# Fitting a minibinder to a GrpB family protein

The target was a GrpB family protein from Bacillales. Its binding site combined helices, strands and several loops, with aromatic side chains set among many charged ones. The binder was a 65-residue miniprotein of three helices.

Target sequence: MDLLEIDIEDYNPKWVSEFEQEKTRILTVLHGHRLYMEHIGSTSVKGLAAKPVLDMMAGVRHLDEVEPFIEPLKSIGYEFVSHKEFPERRFFRKGQWRAGTHHLHIYKIGSDQWKDQLSFRDYLIAHPEVRKQYQQLKQDLAEKHSNDRTSYTEAKAPFIQAVLKKAKEEVPHPQAEGTDVDDDTI

Starting binder: MSEEEREEEELLRRILELLTALTPWDPEEEAEGVERAAARMSSPEERARYLRRFIERLRRFRRFR

Modelled complex:
């Protein structure tokens, strides 16, 4: 099989230490900039099987802050991906095509995208039964739709939206975004 | 790499880029499924048409919220 066949792996506890090491590398090359970084995605959820691509999220006050990151991040292997269609996000990826190892998503702190990433992660961490449902959904969709893959994306999104709705109902609003730096005085 | 292979790779890269923005949880697992479905098509023209239709559908697709 070629590099295109990347299997889902059982949860690997080393993914946490791999995130911490990569966070350190990123913060080192961006030493003149303050970033709030989070481990997100399936590798951030203990007990969740996932393809071993480490998803990371960084928060900035303004997305214009990202332009100076491009060359330093390139020096440690990150490719900047066009944001033309998604002006509320900046995105970098590391690794060969089809063999990606790291994703870096950059949002404005406190944006809907920022909050949704944390809420979904935290809900799966807190609810093992929902975590199992998500894992089973991914496996079922990978198996069922060999000839028509548009339904995979369309089936996964409602699950994610339902979880986010429940998270808002059960947990007080994610006040973690309220820990952003309040240096903007005006 | 042939011209058809280069074109197909470009479409798949585009799909992954869209997926990371639209459904950022496990987008490479989704992209793998799309690639496998396209590989079952009998000709490069059918594969390219399938991938272009998938891109079009993703662009209509709303974000999580």
């Amino acid at each position: 099989m070629d590099l295109l066949e990347i299997d889902i792996e059982d949860y690997n506890p080393k993914w946490v230490s791999e995130f911490e090491q990569e966070k350190t590398r990123i913060l080192t090359v961006l030493h003149g900039h303050r970033l709030y970084m989070e481990h997100i995605g399936s590798t951030s959820v203990k007990g969740l099987a996932a393809k071993p691509v480490l998803d990371m999220m960084a928060g900035v006050r303004h997305l214009d802050e990202v332009e100076p990151f491009i060359e330093p991040l390139k020096s440690i292997g990150y490719e900047f991906v066009s944001h033309k269609e998604f002006p509320e996000r900046r995105f970098f990826r590391k690794g060969q095509w089809r063999a990606g190892t790291h994703h870096l998503h950059i949002y404005k702190i406190g944006s809907d995208q920022w909050k949704d990433q944390l809420s979904f992660r935290d809900y799966l961490i807190a609810h093992p039964e929902v975590r199992k449902q998500y894992q089973q959904l991914k496996q079922d969709l990978a198996e069922k739709h060999s000839n028509d893959r548009t339904s995979y994306t369309e089936a996964k999104a409602p699950f994610i939206q339902a979880v986010l709705k429940k998270a808002k109902e059960e947990v007080p609003h994610p006040q973690a975004e309220g820990t952003d730096v309040d240096d903007d005085t005006i | 790499m042939s011209e058809e292979e280069r074109e197909e790779e470009e479409l798949l890269r585009r799909i992954l880029e869209l997926l990371t923005a639209l459904t950022p949880w496990d987008p490479e697992e989704e992209a793998e499924g799309v690639e496998r479905a396209a590989a079952r098509m009998s000709s490069p023209e059918e594969r390219a048409r399938y991938l272009r239709r998938f891109i079009e559908r993703l662009r209509r697709f709303r974000r999580f919220r």

All structures and outcomes here were predicted by computer, and none was measured in a binding experiment. Each mutant was built on the best design so far, the incumbent, and compared with it. Mutations always refer to binder residues.

## The helices facing Phe86 and Tyr152

Ala21Pro + Phe54Ile + Arg65Lys was expected to hurt binding. Pro21 still lay against the target's Phe86, and Lys65 found a salt bridge to target Asp116. However, Ile54 only grazed the target's Ser151, whereas the phenylalanine had rested on Arg149 and Thr150. Proline may also have strained helix 1, though the three effects could not be separated.

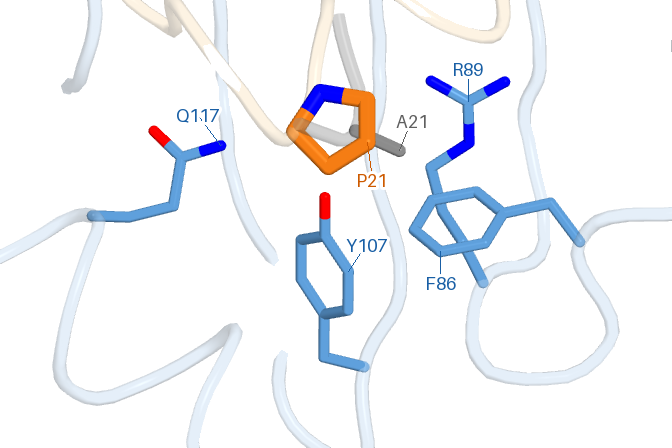
Ala21Pro near target Phe86 and Arg89, with the old binder laid onto the new pose; in close-ups the old side chain is gray, the new one orange and target residues blue. Only one of the repeated predictions is pictured each time, with dashes for its possible hydrogen bonds; the description keeps to bonds found in a majority of the models.

Gly33Ala was expected to help, and it became the incumbent. The glycine in helix 2 had brushed the target's Arg149, and the alanine lightly touched Ile6 and Tyr152 instead. Such faint contacts explain little, but alanine favors a helix more than glycine does and may have steadied this one. Helix 1 also exchanged some contacts, with binder Thr20 gaining a hydrogen bond to target His83.

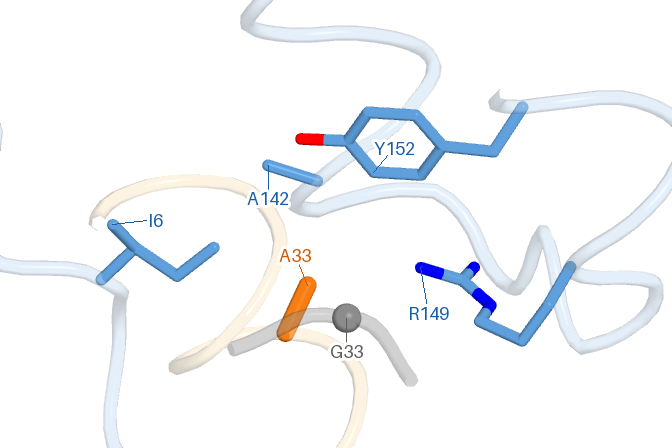
Gly33Ala with target Ile6, Ala142, Arg149 and Tyr152.

## The central loop and its neighboring helices

Pro24Val + Phe54Tyr + Phe61Leu gave what was expected to be a stronger binder. In the loop after helix 1, Val24 nestled against the target's Ile40, His105 and Gln117, a patch the proline had hardly reached. Phe54 had no stable partner in the incumbent, whereas Tyr54 leaned on target Ser151 and hydrogen-bonded to the backbone of Tyr152. Leu61 kept the contact with target Thr153 and added Glu154. Any of these could have contributed, and all three were carried forward with Ala33.

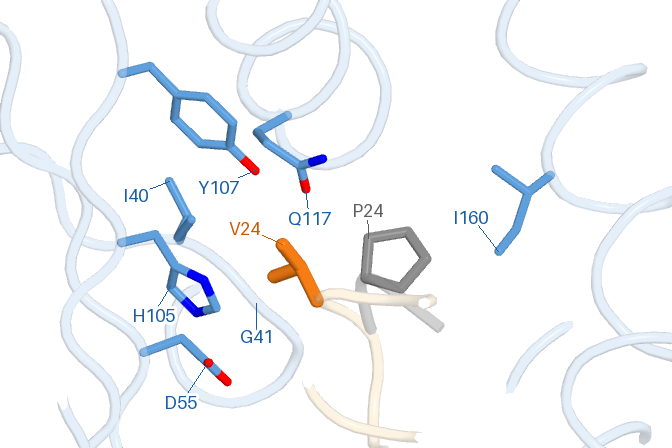
Pro24Val with target residues including Ile40, His105 and Gln117.

Leu19Ala + Leu22Ala + Glu30Ala was expected to hurt badly. The model could no longer place the binder with confidence. Glu30 had hydrogen-bonded to the target's backbone at Tyr152 and Thr153, and to the Thr153 side chain, which alanine cannot do. The leucines had made little contact with the target, but may have supported the binder's own fold.

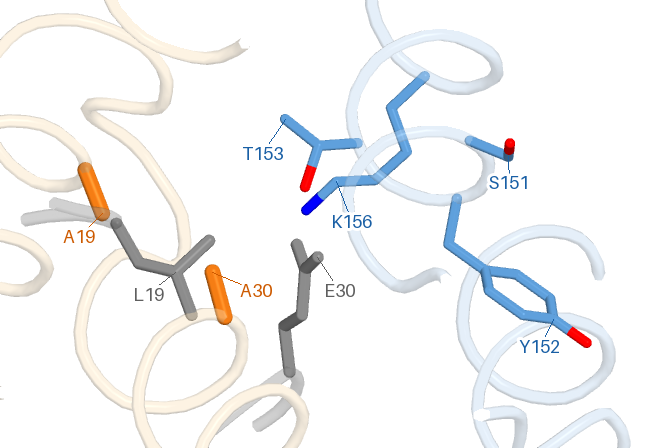
Glu30Ala and Leu19Ala with target Ser151, Tyr152, Thr153 and Lys156.

## The Trp97 edge and the middle of the site

A weaker binder was expected from Glu9Asp alone. In helix 1, the glutamate had rested on the target's Trp97, hydrogen-bonded to it and formed a salt bridge with Arg98. Aspartate kept the packing and the salt bridge but lost the hydrogen bond. With the charge unchanged, the shorter reach was a likely cause.

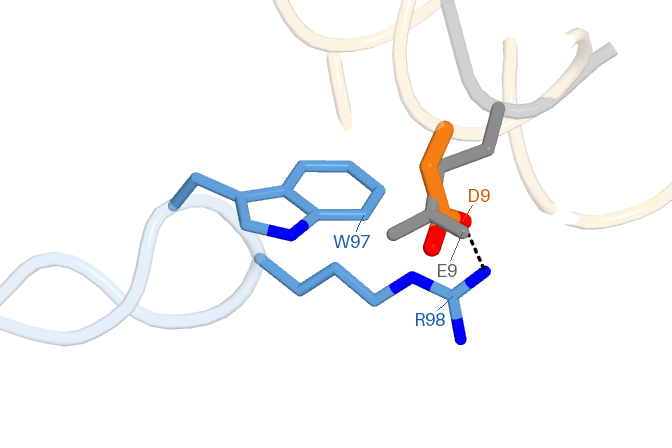
Glu9Asp with target Trp97 and Arg98.

Asp26Leu + Arg40Leu + Leu61Arg was expected to be a far weaker binder, and no reliable pose emerged. Asp26, in the central loop, had hydrogen-bonded to the target's Ser42 and Tyr134 and paired with Lys138. Leucine is similar in size but can do none of that. The mutant also removed Arg40's hydrogen bond to target His145 and put a charge where Leu61 had met Thr153 and Glu154, so the blame could not be assigned to one site.

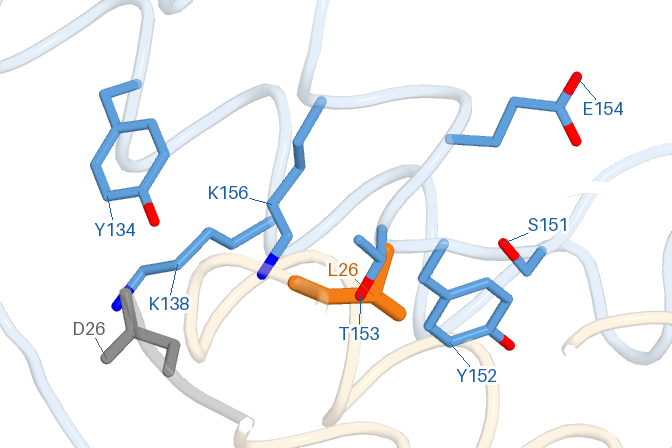
Asp26Leu laid onto the earlier design's pose, with target residues including Tyr134, Lys138 and Lys156.

With Ala21Gly + Val24Ala + Glu35Pro, binding was expected to suffer greatly. The pose shifted, and Gly21 merely skimmed the target's Phe86 and Arg89. Ala24 made a backbone hydrogen bond to target Gln117 but gave up valine's hold on Ile40 and His105. Pro35 stayed beside target Arg98 without the salt bridge. Glycine and proline both tend to destabilize helices, which may have compounded these losses.

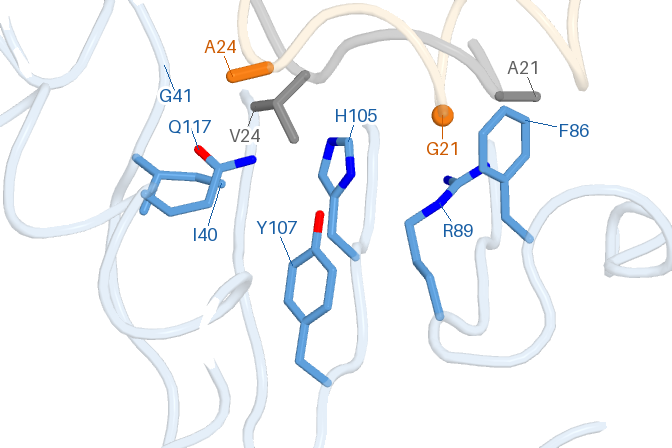
Val24Ala and Ala21Gly with target residues including Ile40, Phe86, Arg89, His105 and Gln117.

Asp26Thr + Glu29Arg + Arg36Leu was expected to hurt severely. The binder adopted a different pose altogether. Asp26 and Glu29 had both formed salt bridges with the target's Lys138; now Thr26 lay by Arg98, and Arg29 sat near the like-charged Arg149. Leu36 had no lasting contact, whereas the arginine had run along target Leu3 to Ile6. Removing two acids from around a lysine plausibly helped dislodge the binder.

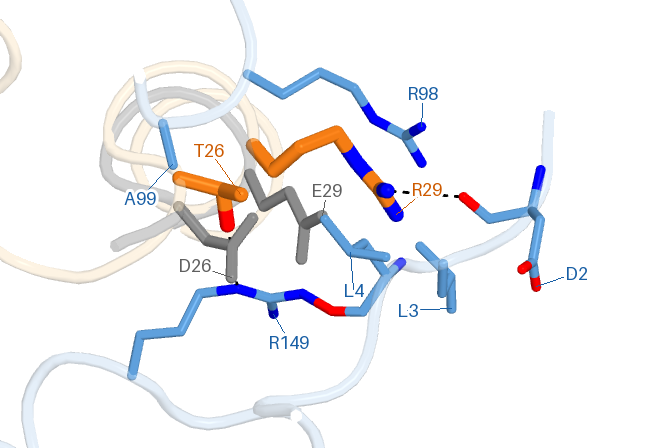
Glu29Arg and Asp26Thr with target residues including Asp2, Arg98 and Arg149, the old binder laid onto the new pose.

Glu9Gly + Leu16Thr + Leu22Ile was expected to weaken binding. Gly9 let go of the target's Trp97 and Arg98, although Thr16 still touched Trp97 and Ile22 sat more firmly on Phe86. Farther along, binder Glu28 lost its salt bridge to target Arg93. The result agreed with Glu9Asp in suggesting that position 9 benefited from a long acidic side chain.

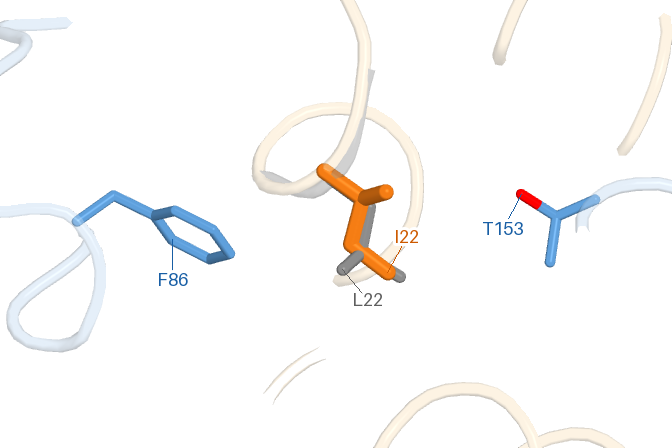
Leu22Ile with target Phe86 and Thr153.

A much weaker binder was expected from Glu9Met + Trp25Asn + Arg57Ser. Trp25 had filled a pocket lined by the target's Gly41, Ser42, Val45, Phe120, Arg121 and Tyr134, while hydrogen-bonding to Gln117. The small, polar Asn25 scarcely touched it. Ser57 lost arginine's hydrogen bonds to the backbone of target Asn147 and Asp148, Met9 kept only its packing against Trp97, and the pose moved. Emptying the pocket was probably costly, though it was never tested alone.

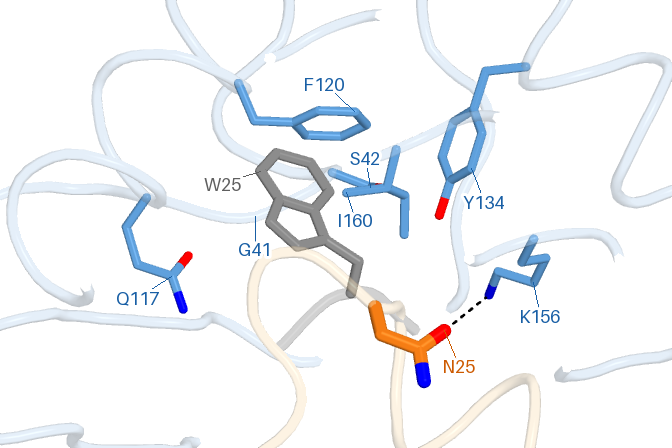
Trp25Asn with target residues including Gly41, Ser42, Gln117, Phe120 and Tyr134.

## The target's N-terminus and the binder's tail

Val24Lys + Arg36Phe + Leu58Tyr was expected to do considerable harm. Lys24 left the target patch around Ile40 and His105, which may suit a compact nonpolar group better than a long charged one. Phe36 lost the hydrogen bond to the backbone of target Glu5 and, in a shifted pose, lay against Leu4 and Asn147 to Arg149. Tyr58 found no consistent partner, though the leucine had offered little contact either.

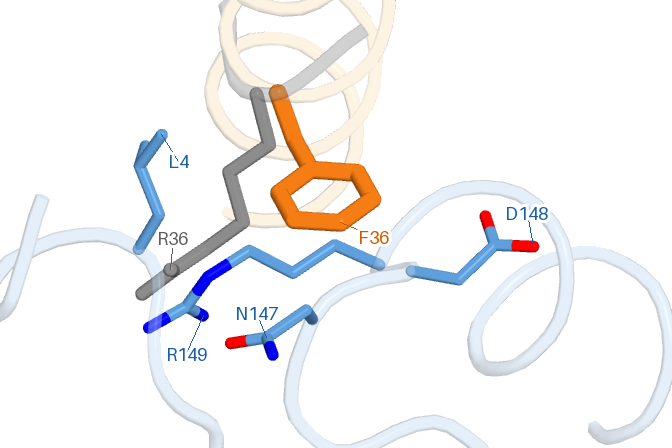
Arg36Phe with target Leu4, Asn147, Asp148 and Arg149, the old binder laid onto the new pose.

Arg36Lys was expected to make little difference, so the incumbent stayed. Lysine no longer reached the target's Leu3 or Ile6, but it still lay along Leu4 and Glu5 and kept the hydrogen bond to the Glu5 backbone. A long, positively charged hydrogen-bond donor seemed sufficient here.

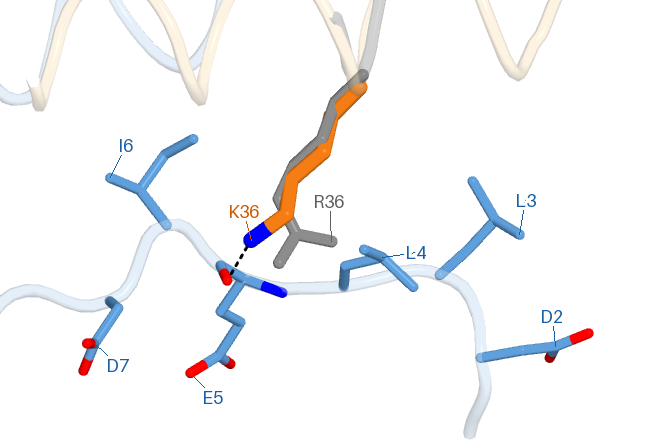
Arg36Lys with target residues Asp2 through Asp7.

Arg65Gln likewise left the expected binding about the same and was not adopted. At the binder's C-terminus, the arginine had rested against target Phe86, which the glutamine only brushed. That peripheral contact apparently mattered little.

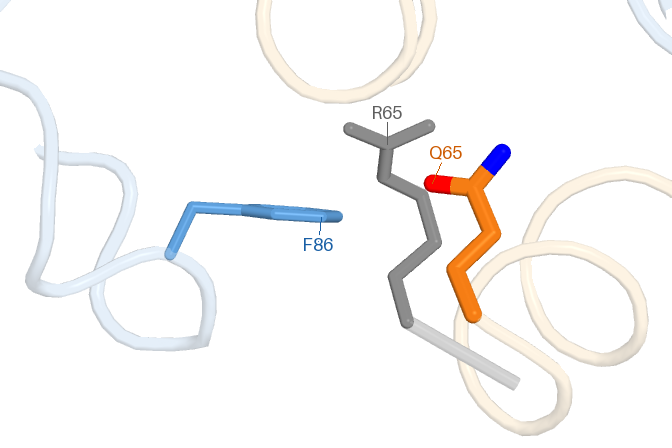
Arg65Gln with target Phe86.

## The flanks around Phe86, Thr153 and Ile6

Ala21Trp was expected to hurt. Alanine had fitted against the target's His83 and Phe86, and tryptophan extended this to Val81, Ser82, Arg89 and Phe91. Yet binder Thr20 lost its hydrogen bond to target His83, and binder Glu28 lost its salt bridge to Arg93. The large ring may have won its contacts by pushing other parts of the binder out of place.

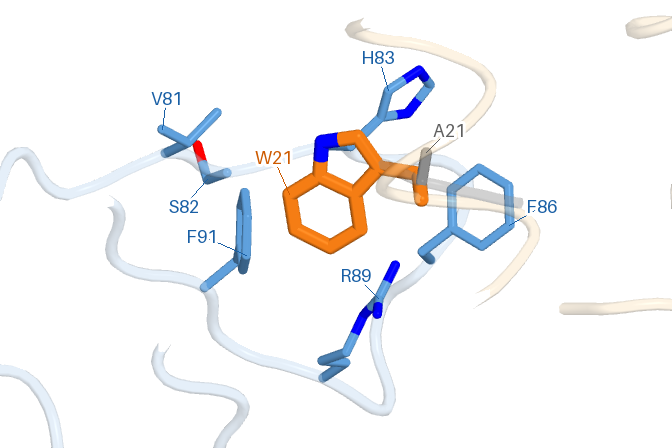
Ala21Trp with target Val81, Ser82, His83, Phe86, Arg89 and Phe91.

Leu22Trp + Glu35Asp + Leu61Asn was expected to be a weaker binder. Trp22 made no sustained contact with the target despite its size. Asp35 kept the salt bridge to target Arg98 but not the packing against it. Asn61 traded leucine's close fit with target Thr153 and Glu154 for a hydrogen bond to Glu154, perhaps a poor exchange where water competes for polar groups.

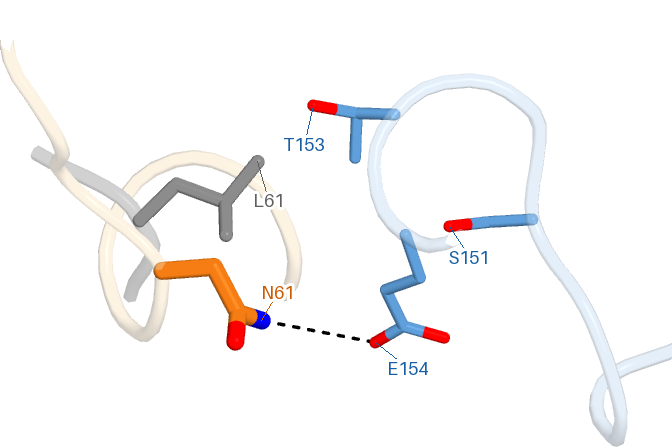
Leu61Asn with target Ser151, Thr153 and Glu154.

For Leu16Asn + Glu32Arg + Arg57Thr, a steep drop in binding was expected. Asn16 stayed on the target's Trp97 and added a hydrogen bond to Arg93. Reversing the charge at position 32, however, removed the salt bridge to target Lys51 and the hydrogen bond to the Asp7 backbone, and Arg32 bonded to the Leu4 backbone instead. Thr57, like serine earlier, lost the grip on the target loop from Asn147 to Thr150, and the binder shifted.

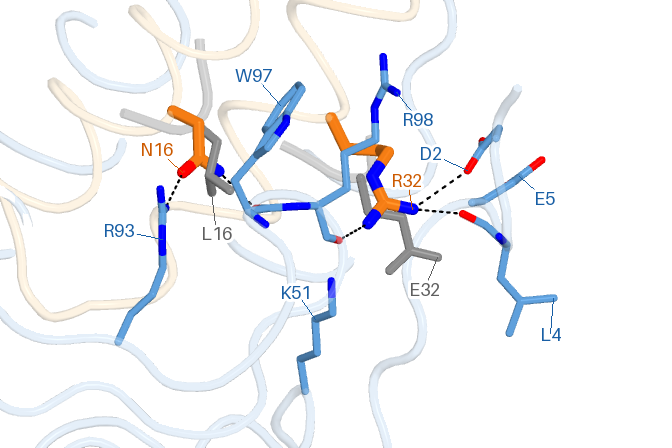
Glu32Arg and Leu16Asn with target residues including Leu4, Lys51, Arg93 and Trp97.

Ala33Tyr was expected to weaken binding. In the incumbent, alanine had settled against the target's Tyr152. Tyrosine kept that contact and added Ala142, but over in helix 1, binder Thr20 and Ala21 lost their hold on target His83. Together with the glycine comparison, this suggested a position that preferred a small helix-forming residue to a bulky one.

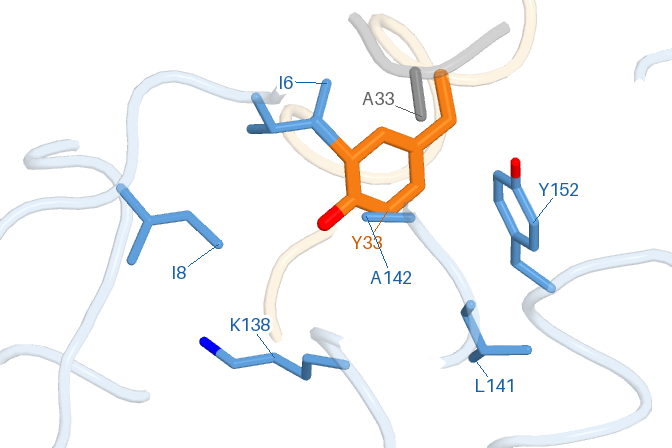
Ala33Tyr with target residues including Ile6, Ala142 and Tyr152.

## The whole interface

The best design overall carried Pro24Val + Gly33Ala + Phe54Tyr + Phe61Leu. It was expected to be a much stronger binder than the starting design, and its interface was predicted with confidence.

Final binder: MSEEEREEEELLRRILELLTALTVWDPEEEAEAVERAAARMSSPEERARYLRRYIERLRRLRRFR

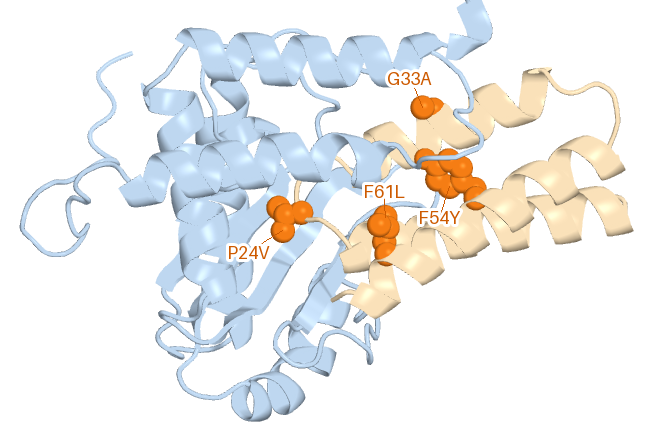
The final complex, with the target pale blue, the binder pale orange and the side chains that differ from the start as orange spheres.

At the center, the predictions favored a compact nonpolar Val24 against target Ile40 and His105, and a large aromatic Trp25 in the pocket by Phe120 and Tyr134. Around these they favored acids: binder Asp26 and Glu29 at target Lys138, Glu28 at Arg93, Glu32 at Lys51, and Glu30 hydrogen-bonded at Tyr152 and Thr153. On helix 3, the preferred set was a long Arg57 reaching the target's Asn147 to Thr150 loop, Tyr54 bonded to the Tyr152 backbone, and Leu61 against Thr153. Most of these preferences rested on contacts and combined mutations, so their individual weights remained uncertain.

Single mutations gave clearer guidance. The predictions favored a full-length glutamate at binder position 9 beside target Trp97 and Arg98, and alanine at positions 21 and 33. Position 36 accepted arginine or lysine, and position 65 tolerated glutamine. They argued against bulky rings at 21 and 33, even when these added contacts, and against mutants that stripped or reversed the central acidic charges, shrank Trp25 or Arg57, or put glycine or proline into a helix.